# Mutating a minibinder against a ferritin/DPS domain protein

The target was a ferritin/DPS protein domain-containing protein.

Target sequence: MKFSDFLKTSEEGKANKVDRFIGECLMSVTYMHSAHFGVTGPGSYAKHKALEEFYLEMQELVDNFTETNIGITGRYQPKLVVRKEISEIAYLQELTQMASEIYNDVDSSLQSVLDDIKALCFKTIYKLTQLA

Starting binder sequence: SLKAQVRFIHAELQYLYPIVEREGRKLMRIVKSPADKAEARADLDAFMRDLDEAIRLAEKILAARRPDEDDVDRFFEVANRIAANQ

The predicted pose of the binder on its target:
């Protein structure tokens, strides 16, 4: 067994994935806010509004998730996450995948917030792909 | 800024270092066969070398008035590898 595989599946590895997910959610707020300013052309008003609704709602959800997690575990190791050269759709999809990966490793109160985060991501994907 | 990013990651690596040492000791107690121990030891040693190098580069970058761009590039390469292995 490789050490890196052991580390990833340990209690520390599980906690690290939660910390990284939080960092990704925080980065997504900034990422989509920045993208919101840059939209132009046909359909840009709908995209502009969809991105705005996303980062406003995600900011509240990540605060709730993070504060609840700290209240349960007493742990928070901040992760620096920087994203570039990724599409909005791809990032939303990655967030849902990361939420699914940690889902069974967290308390049911956190699972409830993960459900809301995933729903927001899928709703935003709908707005970005079907409305224009 | 560059130095703010490096300082942040440096703190993450310092936090991680004793954890990797502890988890490495746990794994060495669990694996039984000589082949499994050799594999685990080699991978742990590689992980620790990356930690040592990234920490050293972070400290060098933070201390420099004008950090060497090759050091910066190497730092982020190694830091990204460490992150991918956790």
């Amino acid at each position: 067994m490789k050490f890196s595989d052991f580390l990833k599946t340990s209690e520390e590895g599980k906690a690290n994935k939660v910390d990284r997910f939080i960092g990704e959610c925080l980065m997504s707020v900034t990422y989509m806010h920045s993208a919101h300013f840059g939209v132009t052309g046909p359909g840009s008003y709908a995209k502009h509004k969809a991105l705005e609704e996303f980062y406003l709602e995600m900011q509240e959800l990540v605060d709730n998730f993070t504060e609840t997690n700290i209240g349960i575990t007493g742990r928070y190791q901040p992760k620096l996450v920087v994203r570039k050269e990724i599409s909005e759709i791809a990032y939303l999809q990655e967030l849902t995948q990361m939420a699914s990966e940690i889902y069974n490793d967290v308390d049911s109160s956190l699972q409830s917030v993960l459900d809301d985060i995933k729903a927001l991501c899928f709703k935003t994907i709908y707005k970005l792909t079907q409305l224009a | 800024s560059l130095k703010a990013q490096v300082r942040f990651i440096h703190a993450e690596l310092q936090y991680l270092y004793p954890i990797v040492e502890r988890e490495g000791r746990k794994l060495m107690r669990i694996v039984k066969s000589p082949a499994d121990k050799a594999e685990a030891r080699a991978d742990l040693d590689a992980f620790m070398r990356d930690l040592d190098e990234a920490i050293r580069l972070a400290e060098k970058i933070l201390a420099a008035r004008r950090p060497d761009e090759d050091d910066v590039d190497r730092f982020f390469e190694v830091a990204n590898r460490i992150a991918a292995n956790q």

All structures and binding effects described here were predicted by computation, and none was measured.

Step 1. The starting design, the first template, received E23G, L27V, E39Q and A40R. Binder Glu23 had rested on target Phe3 and Leu7, and Leu27 on Phe3 and Phe6, while Glu39 hydrogen-bonded to the Met1 backbone and Ala40 lay nearby. Predicted binding was much weaker. The variant could not be placed reliably, perhaps because the shortened side chains at 23 and 27 left these hydrophobic target residues uncovered.

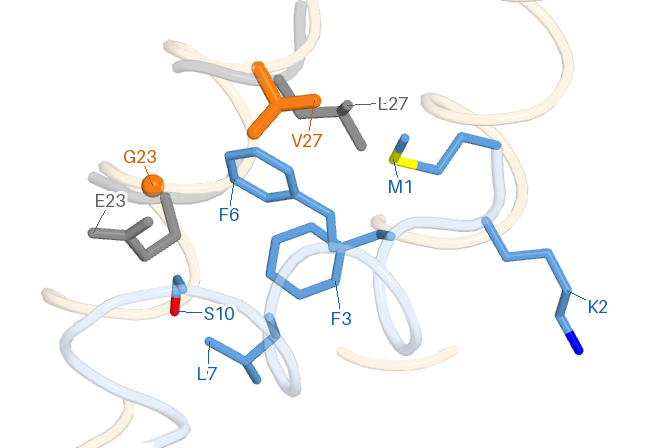
L27V and E23G overlaid on the template's pose by target Phe3, Phe6 and Leu7, with old side chains gray, new ones orange and target residues blue. The close-ups each come from a single predicted structure, whose polar contacts are dashed; the text goes by what most predictions agree on, which may be fewer bonds.

Step 2. I19H, L44Y, N85Q and Q86Y came together. Binder Ile19 had touched target Glu12, Leu44 target Phe3, and Asn85 target Ser4, while Gln86 made only glancing contacts. The predicted effect was strongly negative. Tyr86 reached target Leu7, Gly13 and Asn16, but binder Glu12 lost its hydrogen bond to the target Leu80 backbone. His19 and Tyr44 kept their partners, so no single cause stood out.

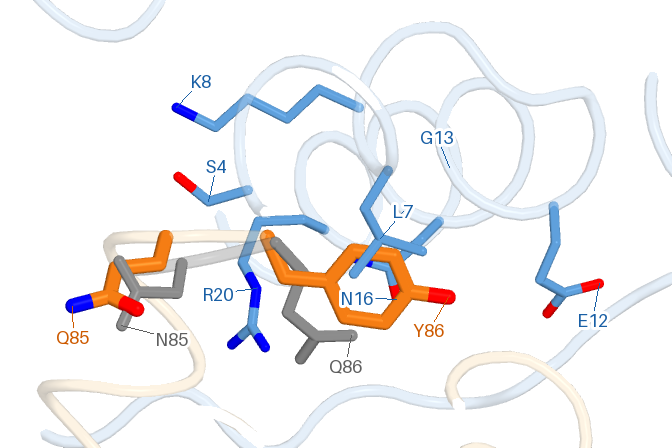
Q86Y and N85Q with target Ser4, Leu7, Gly13 and Asn16.

Step 3. Q5M, E12Q and F47M altered binder Gln5 and Glu12, which had engaged the target loop around Leu80, and Phe47, which lay against target Phe3 and Leu7. The modelled interaction got weaker. The binder shifted, taking Met5 and Phe8 onto the target helix at Met27 and Thr30, while Gln12 only grazed the loop. The new contacts apparently did not repay those lost.

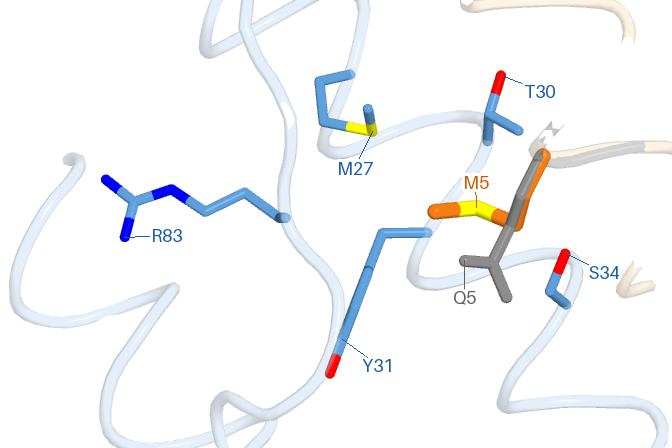
Q5M by target Met27, Thr30, Tyr31 and Ser34, with the old binder overlaid on the new pose.

Step 4. Before Q5A, K26R and A83L, binder Gln5 had leaned on target Leu80 and Lys26 on target Phe6, with Ala83 just reaching target Arg20. The set was predicted to be harmful. Arg26 stayed on Phe6 and the Leu83 backbone bonded to Arg20, but Ala5 scarcely reached Leu80. Binder Glu12 traded its backbone bond for a salt bridge with target Lys79, possibly a looser hold on the loop.

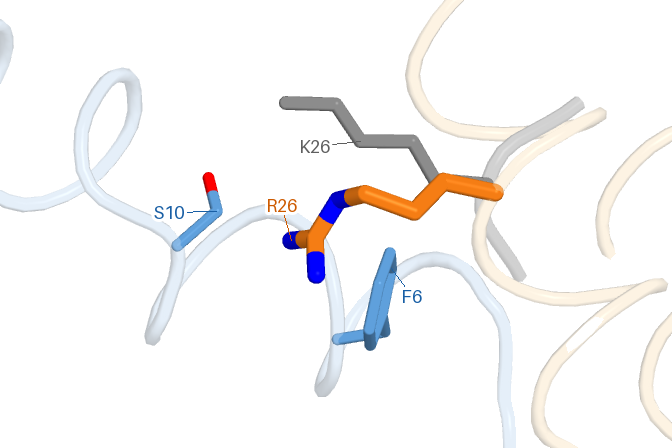
K26R with target Phe6 and Ser10.

Step 5. E12L, L27A and Q86M replaced binder Glu12, bonded to the target Leu80 backbone, Leu27, on target Phe3 and Phe6, and the lightly engaged Gln86. Predicted binding fell sharply, and no dependable pose emerged. A leucine side chain cannot form that hydrogen bond, and alanine covers little of an aromatic ring, so either could have contributed.

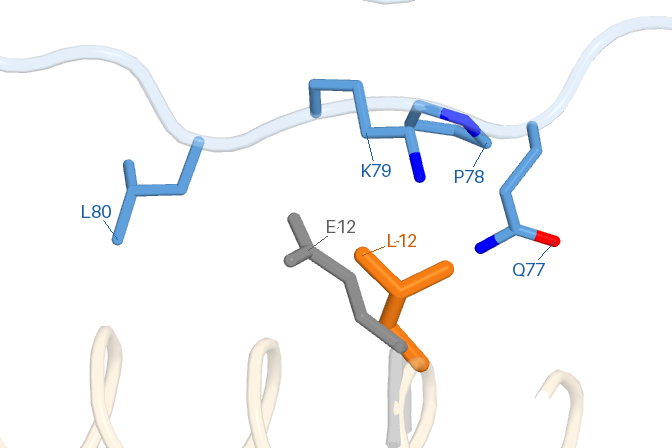
E12L overlaid on the template's pose by target Lys79 and Leu80.

Step 6. The next mutations were F8V, E12I, I19E and E23D. Binder Phe8 and Glu12 had held the target's Pro78 to Leu80 stretch, Ile19 had met target Glu12, and Glu23 target Phe3 and Leu7. The modelled interaction became far weaker. Val8 moved to target Thr30, Ile12 met Leu80 without a hydrogen bond, and Asp23 kept its partners. Glu19 left target Glu12, plausibly through charge repulsion.

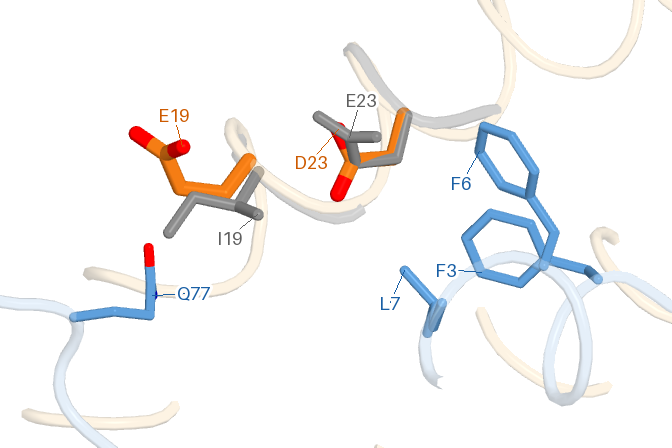
E23D and I19E by target Phe3, Leu7 and Gln77, with the old binder overlaid on the new pose.

Step 7. L27A alone trimmed the binder leucine that lay against target Phe3 and Phe6. It was predicted to be very harmful, leaving no trustworthy placement. The two rings seemingly needed a larger side chain against them, and this mutation would have sufficed to explain step 5.

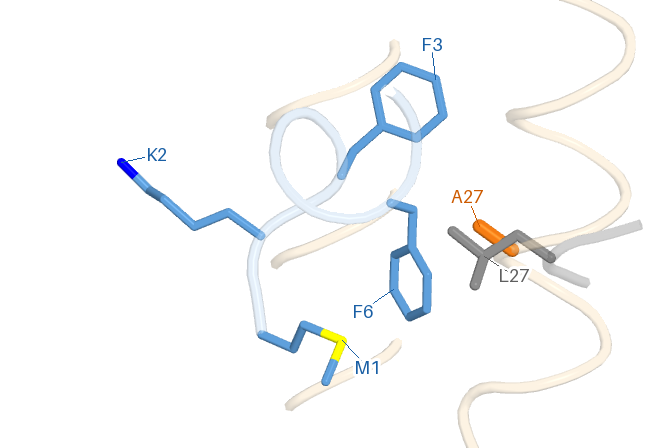
L27A with target Phe3 and Phe6.

Step 8. E12W and E23D were combined with L27A, changing the binder's link to target Leu80 and two residues covering target Phe3. Predicted binding was again much weaker, with the pose uncertain. Since L27A did as much alone, little could be learned about the tryptophan or aspartate.

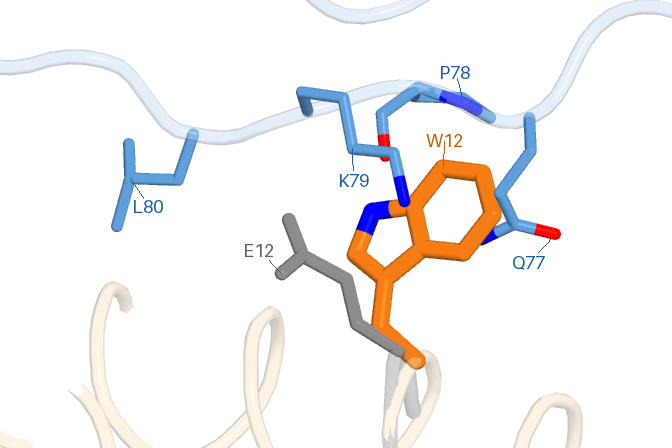
E12W overlaid on the template's pose by target Pro78, Lys79 and Leu80.

Step 9. Q5I, F8H, E12Q and E23Q all fell in the binder's first helix. Its Gln5, Phe8 and Glu12 had gathered around target Leu80, with Glu23 on target Phe3 and Leu7. The predicted effect was positive, and this became the template. In a shifted pose, Ile5 met target Thr30 and Tyr31, while His8 lay on target Leu26 and Met27 and hydrogen-bonded to Thr30. Gln12 bonded to the target Val81 backbone, and Gln23 added target Phe6. Unlike in step 3, which also had E12Q, the binder reached the helix while still holding the loop, which may explain the gain.

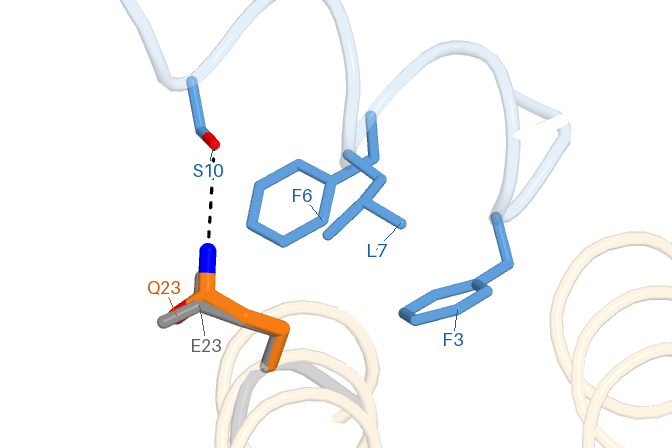
E23Q by target Phe3, Phe6 and Leu7, with the old binder overlaid on the new pose.

Step 10. N85D put a charge where binder Asn85 now only brushed target Ser4, Leu7 and Lys8. It was predicted to be harmless, but was not kept. Asp85 stayed equally peripheral, which probably explained the tolerance, although binder hydrogen bonds to target Met1 and Ser4 disappeared elsewhere.

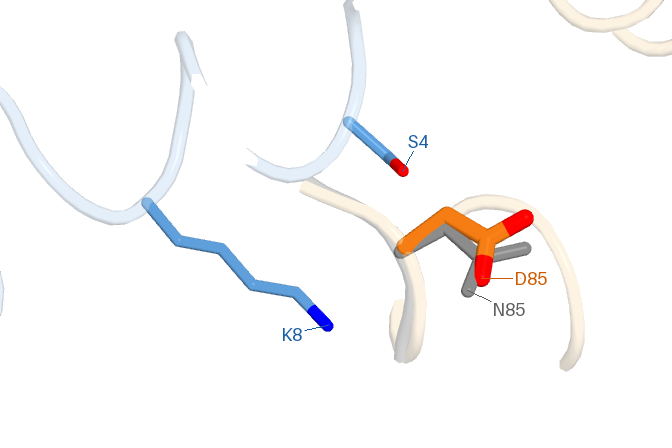
N85D with target Ser4 and Lys8.

Step 11. Q12H, A40P, D43N and D73R followed. Binder Gln12 had bonded to target Val81, and Asp43 to target Ser4 and the Phe3 backbone, while Ala40 and Asp73 were marginal. The predicted effect was severely negative, and the complex could not be modelled with confidence. Aspartate suits the exposed backbone amides at the start of a helix, so neutralizing it may have hurt, as may putting proline into the binder's second helix.

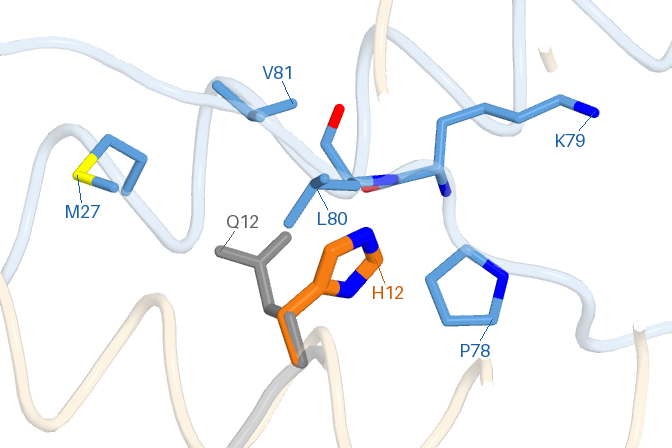
Q12H overlaid on the template's pose by target Leu80 and Val81.

Step 12. L27E made the binder leucine on target Phe3 and Phe6 acidic. Predicted binding was about the same, and the template kept leucine. Glu27 still lay against both rings, and binder Val31 picked up Phe6. Glutamate's methylene groups presumably supplied cover that alanine could not, suggesting that reach mattered more than strict hydrophobicity.

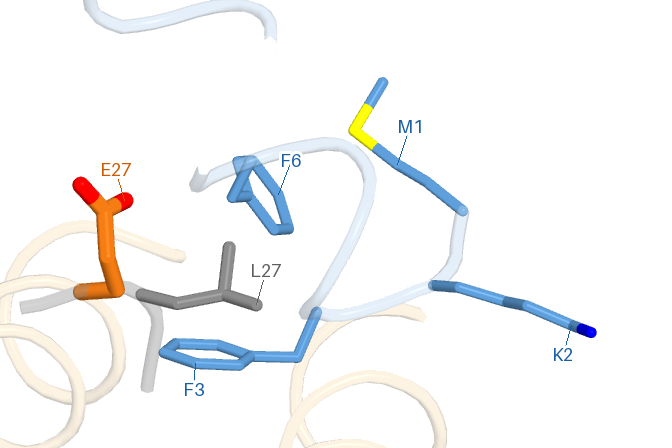
L27E with target Phe3 and Phe6.

Step 13. H8R, Q23E and A83M replaced binder His8, bonded to target Thr30, Gln23, on target Phe3, Phe6 and Leu7, and Ala83, on target Leu80. The modelled interaction got much weaker. Glu23 kept those partners and the Met83 backbone bonded to target Arg20, but Arg8 found no lasting contact. The binder shifted and lost contacts with target Met27, Tyr31 and Ser34, suggesting that arginine fitted the histidine's site poorly.

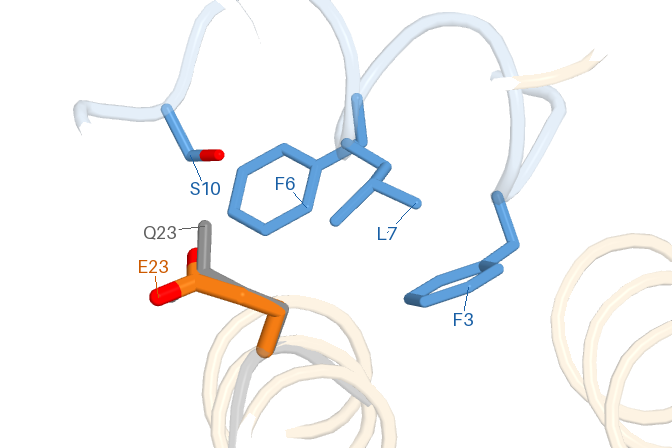
Q23E by target Phe3, Phe6, Leu7 and Ser10, with the old binder overlaid on the new pose.

Step 14. This step made S1D, L27A, F76M and N80D. The binder's Ser1 backbone had bonded to target Ser34, Leu27 had covered target Phe3 and Phe6, and Phe76 and Asn80 had shared target Val82. The combination was predicted to be highly damaging. Ala27 still touched both rings, but nearby binder Asp43 released target Ser4 and binder Phe47 left Phe3. Packing on Val82 also faded, so both regions may have contributed.

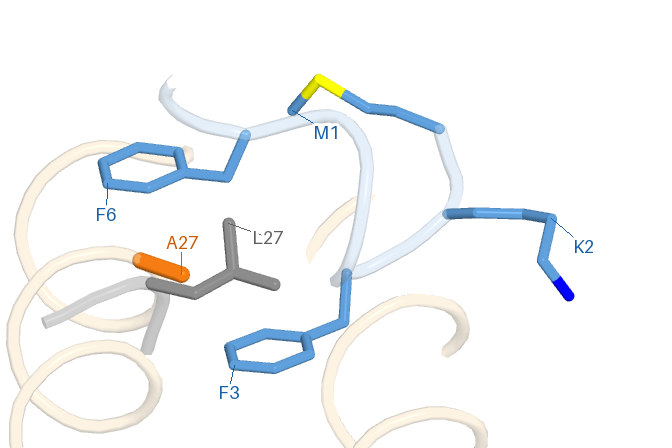
L27A with target Met1, Lys2, Phe3 and Phe6.

Step 15. S1G, I9P and D73F changed binder Ser1 at target Ser34, Ile9 against target Met27 and Val82, and Asp73 near target Lys84. Predicted binding dropped steeply. Gly1 retained the backbone bond, but Pro9 hardly reached the target, Phe73 had no stable partner, and binder His8 lost target Thr30. Proline probably distorted the first helix where it met the target.

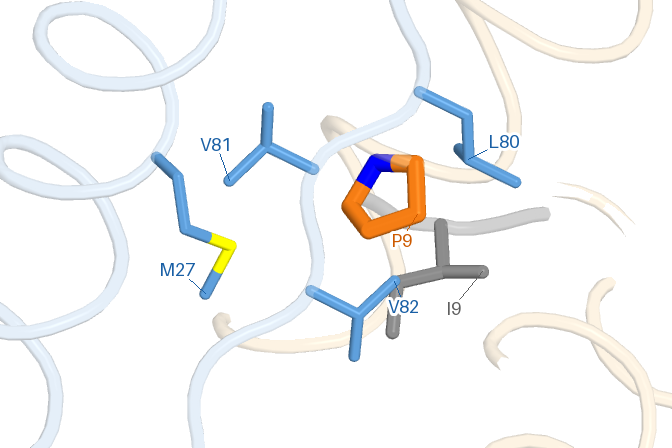
I9P with target Met27, Leu80, Val81 and Val82.

Step 16. I82L swapped binder Ile82, which rested on target Leu80, for its isomer. The mutation was predicted to be helpful and was carried forward. Leu82 only skimmed Leu80, so the contacts did not explain the gain. Leucine's greater preference for helices was one possibility.

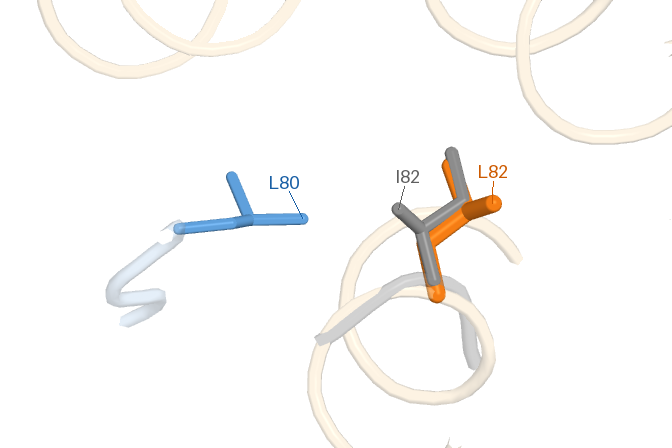
I82L with target Leu80.

Step 17. A4L, R56A and A83E were made next. Binder Ala4 had just reached target Thr30, Arg56 had no regular target partner, and Ala83 sat on target Leu80. The modelled interaction got stronger, and all three entered the template. Leu4 nestled against target His33, Ser34 and Phe37. Glu83 formed a salt bridge with target Arg20 and bonded to the Val82 backbone, despite the like charge of target Glu24 nearby. Binder Asp73 also paired with target Lys84. Added packing and charge pairing both plausibly helped, though neither was isolated.

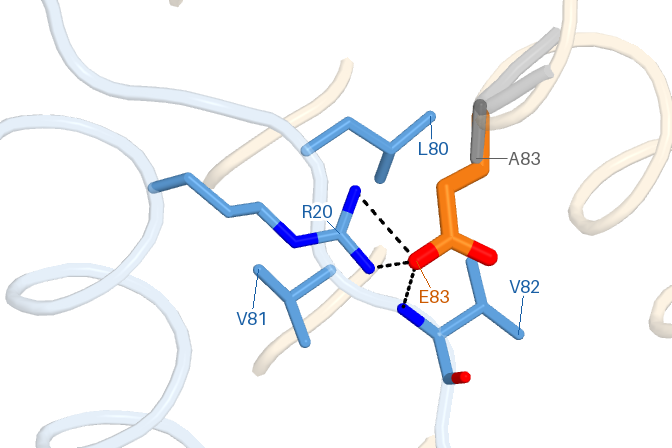
A83E with target Arg20, Leu80, Val81 and Val82.

Step 18. L13V, Y15K, L27Y and Q86M affected binder Leu13 and Gln86 on target Leu80, Tyr15 on target Pro78, and Leu27 on target Phe3 and Phe6. The predicted effect was roughly neutral, and the template stood. Tyr27 covered both rings and bonded to the target Met1 and Phe3 backbone, whereas Val13 and Lys15 drew away from the loop and Met86 lacked glutamine's hydrogen bond. Gains and losses may have cancelled.

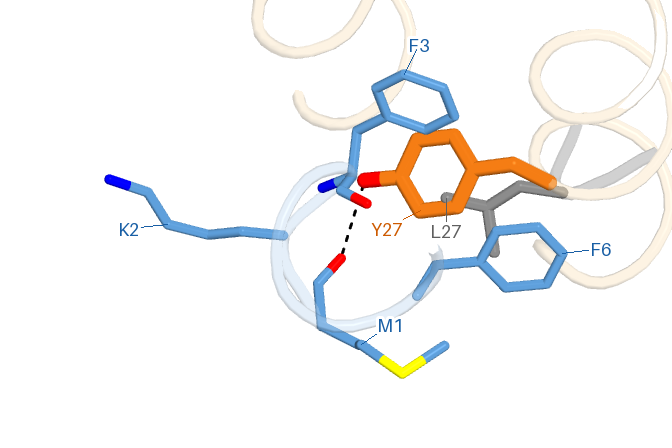
L27Y with target Met1, Lys2, Phe3 and Phe6.

Step 19. L2I, I19V and N80A changed binder residues that only grazed target Ser34, Gln77 and Val82, respectively. Predicted binding was essentially unchanged, and none was adopted. The replacements stayed just as marginal, as might be expected for modest changes at the rim.

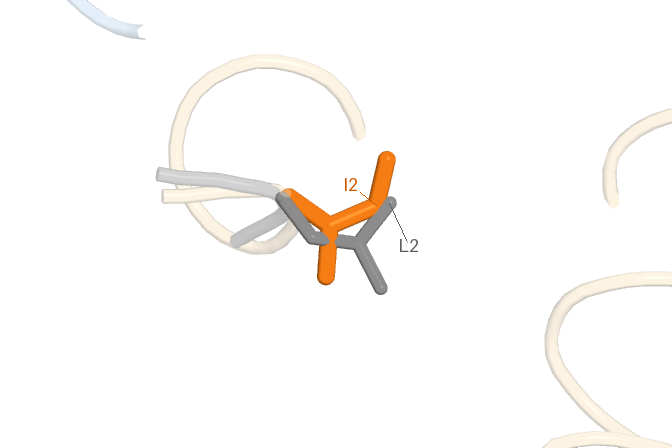
L2I, with no target residue close enough to be drawn.

The best design came from step 17 and carried A4L, Q5I, F8H, E12Q, E23Q, R56A, I82L and A83E. Its interface was modelled with confidence, and its predicted binding was much stronger than at the start.

Final binder sequence: SLKLIVRHIHAQLQYLYPIVERQGRKLMRIVKSPADKAEARADLDAFMRDLDEAIALAEKILAARRPDEDDVDRFFEVANRLEANQ

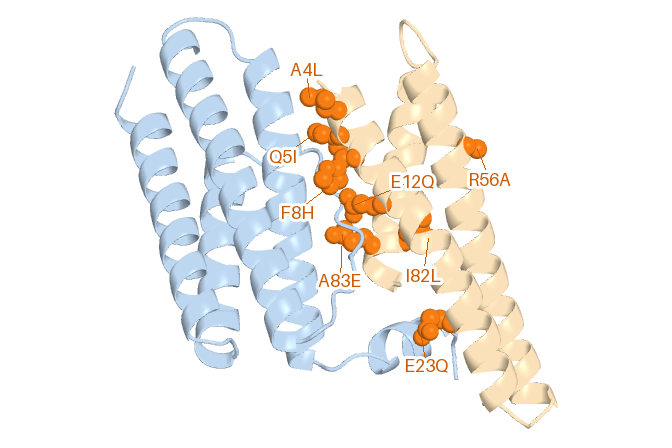
The whole final complex, with the target pale blue, the binder pale orange and side chains that differ from the start as orange spheres.

The predictions favored a binder that held three parts of the target at once. At target Phe3, Phe6 and Leu7, that meant cover from binder Gln23, Leu44, Phe47 and a sizeable residue at 27, where leucine, glutamate and, among other mutations, tyrosine all served. Binder Asp43 capped the start of that target helix. Along the target helix from Leu26 to Phe37, they favored aliphatic side chains at binder positions 4, 5 and 9, with His8 bonding to target Thr30. Around the target's Leu80 to Lys84 loop, they favored binder Gln12 and Glu83 bonding to the backbone, Phe76 for packing, and acids at 83 and 73 facing target Arg20 and Lys84. Most of these preferences rested on grouped mutations or modelled contacts, and only leucine at binder position 82 was predicted to help on its own.

The clearest thing to avoid was alanine at binder position 27. With less certainty, the predictions also disfavored proline within the binder's helices, arginine at 8 and loss of the charge at 43.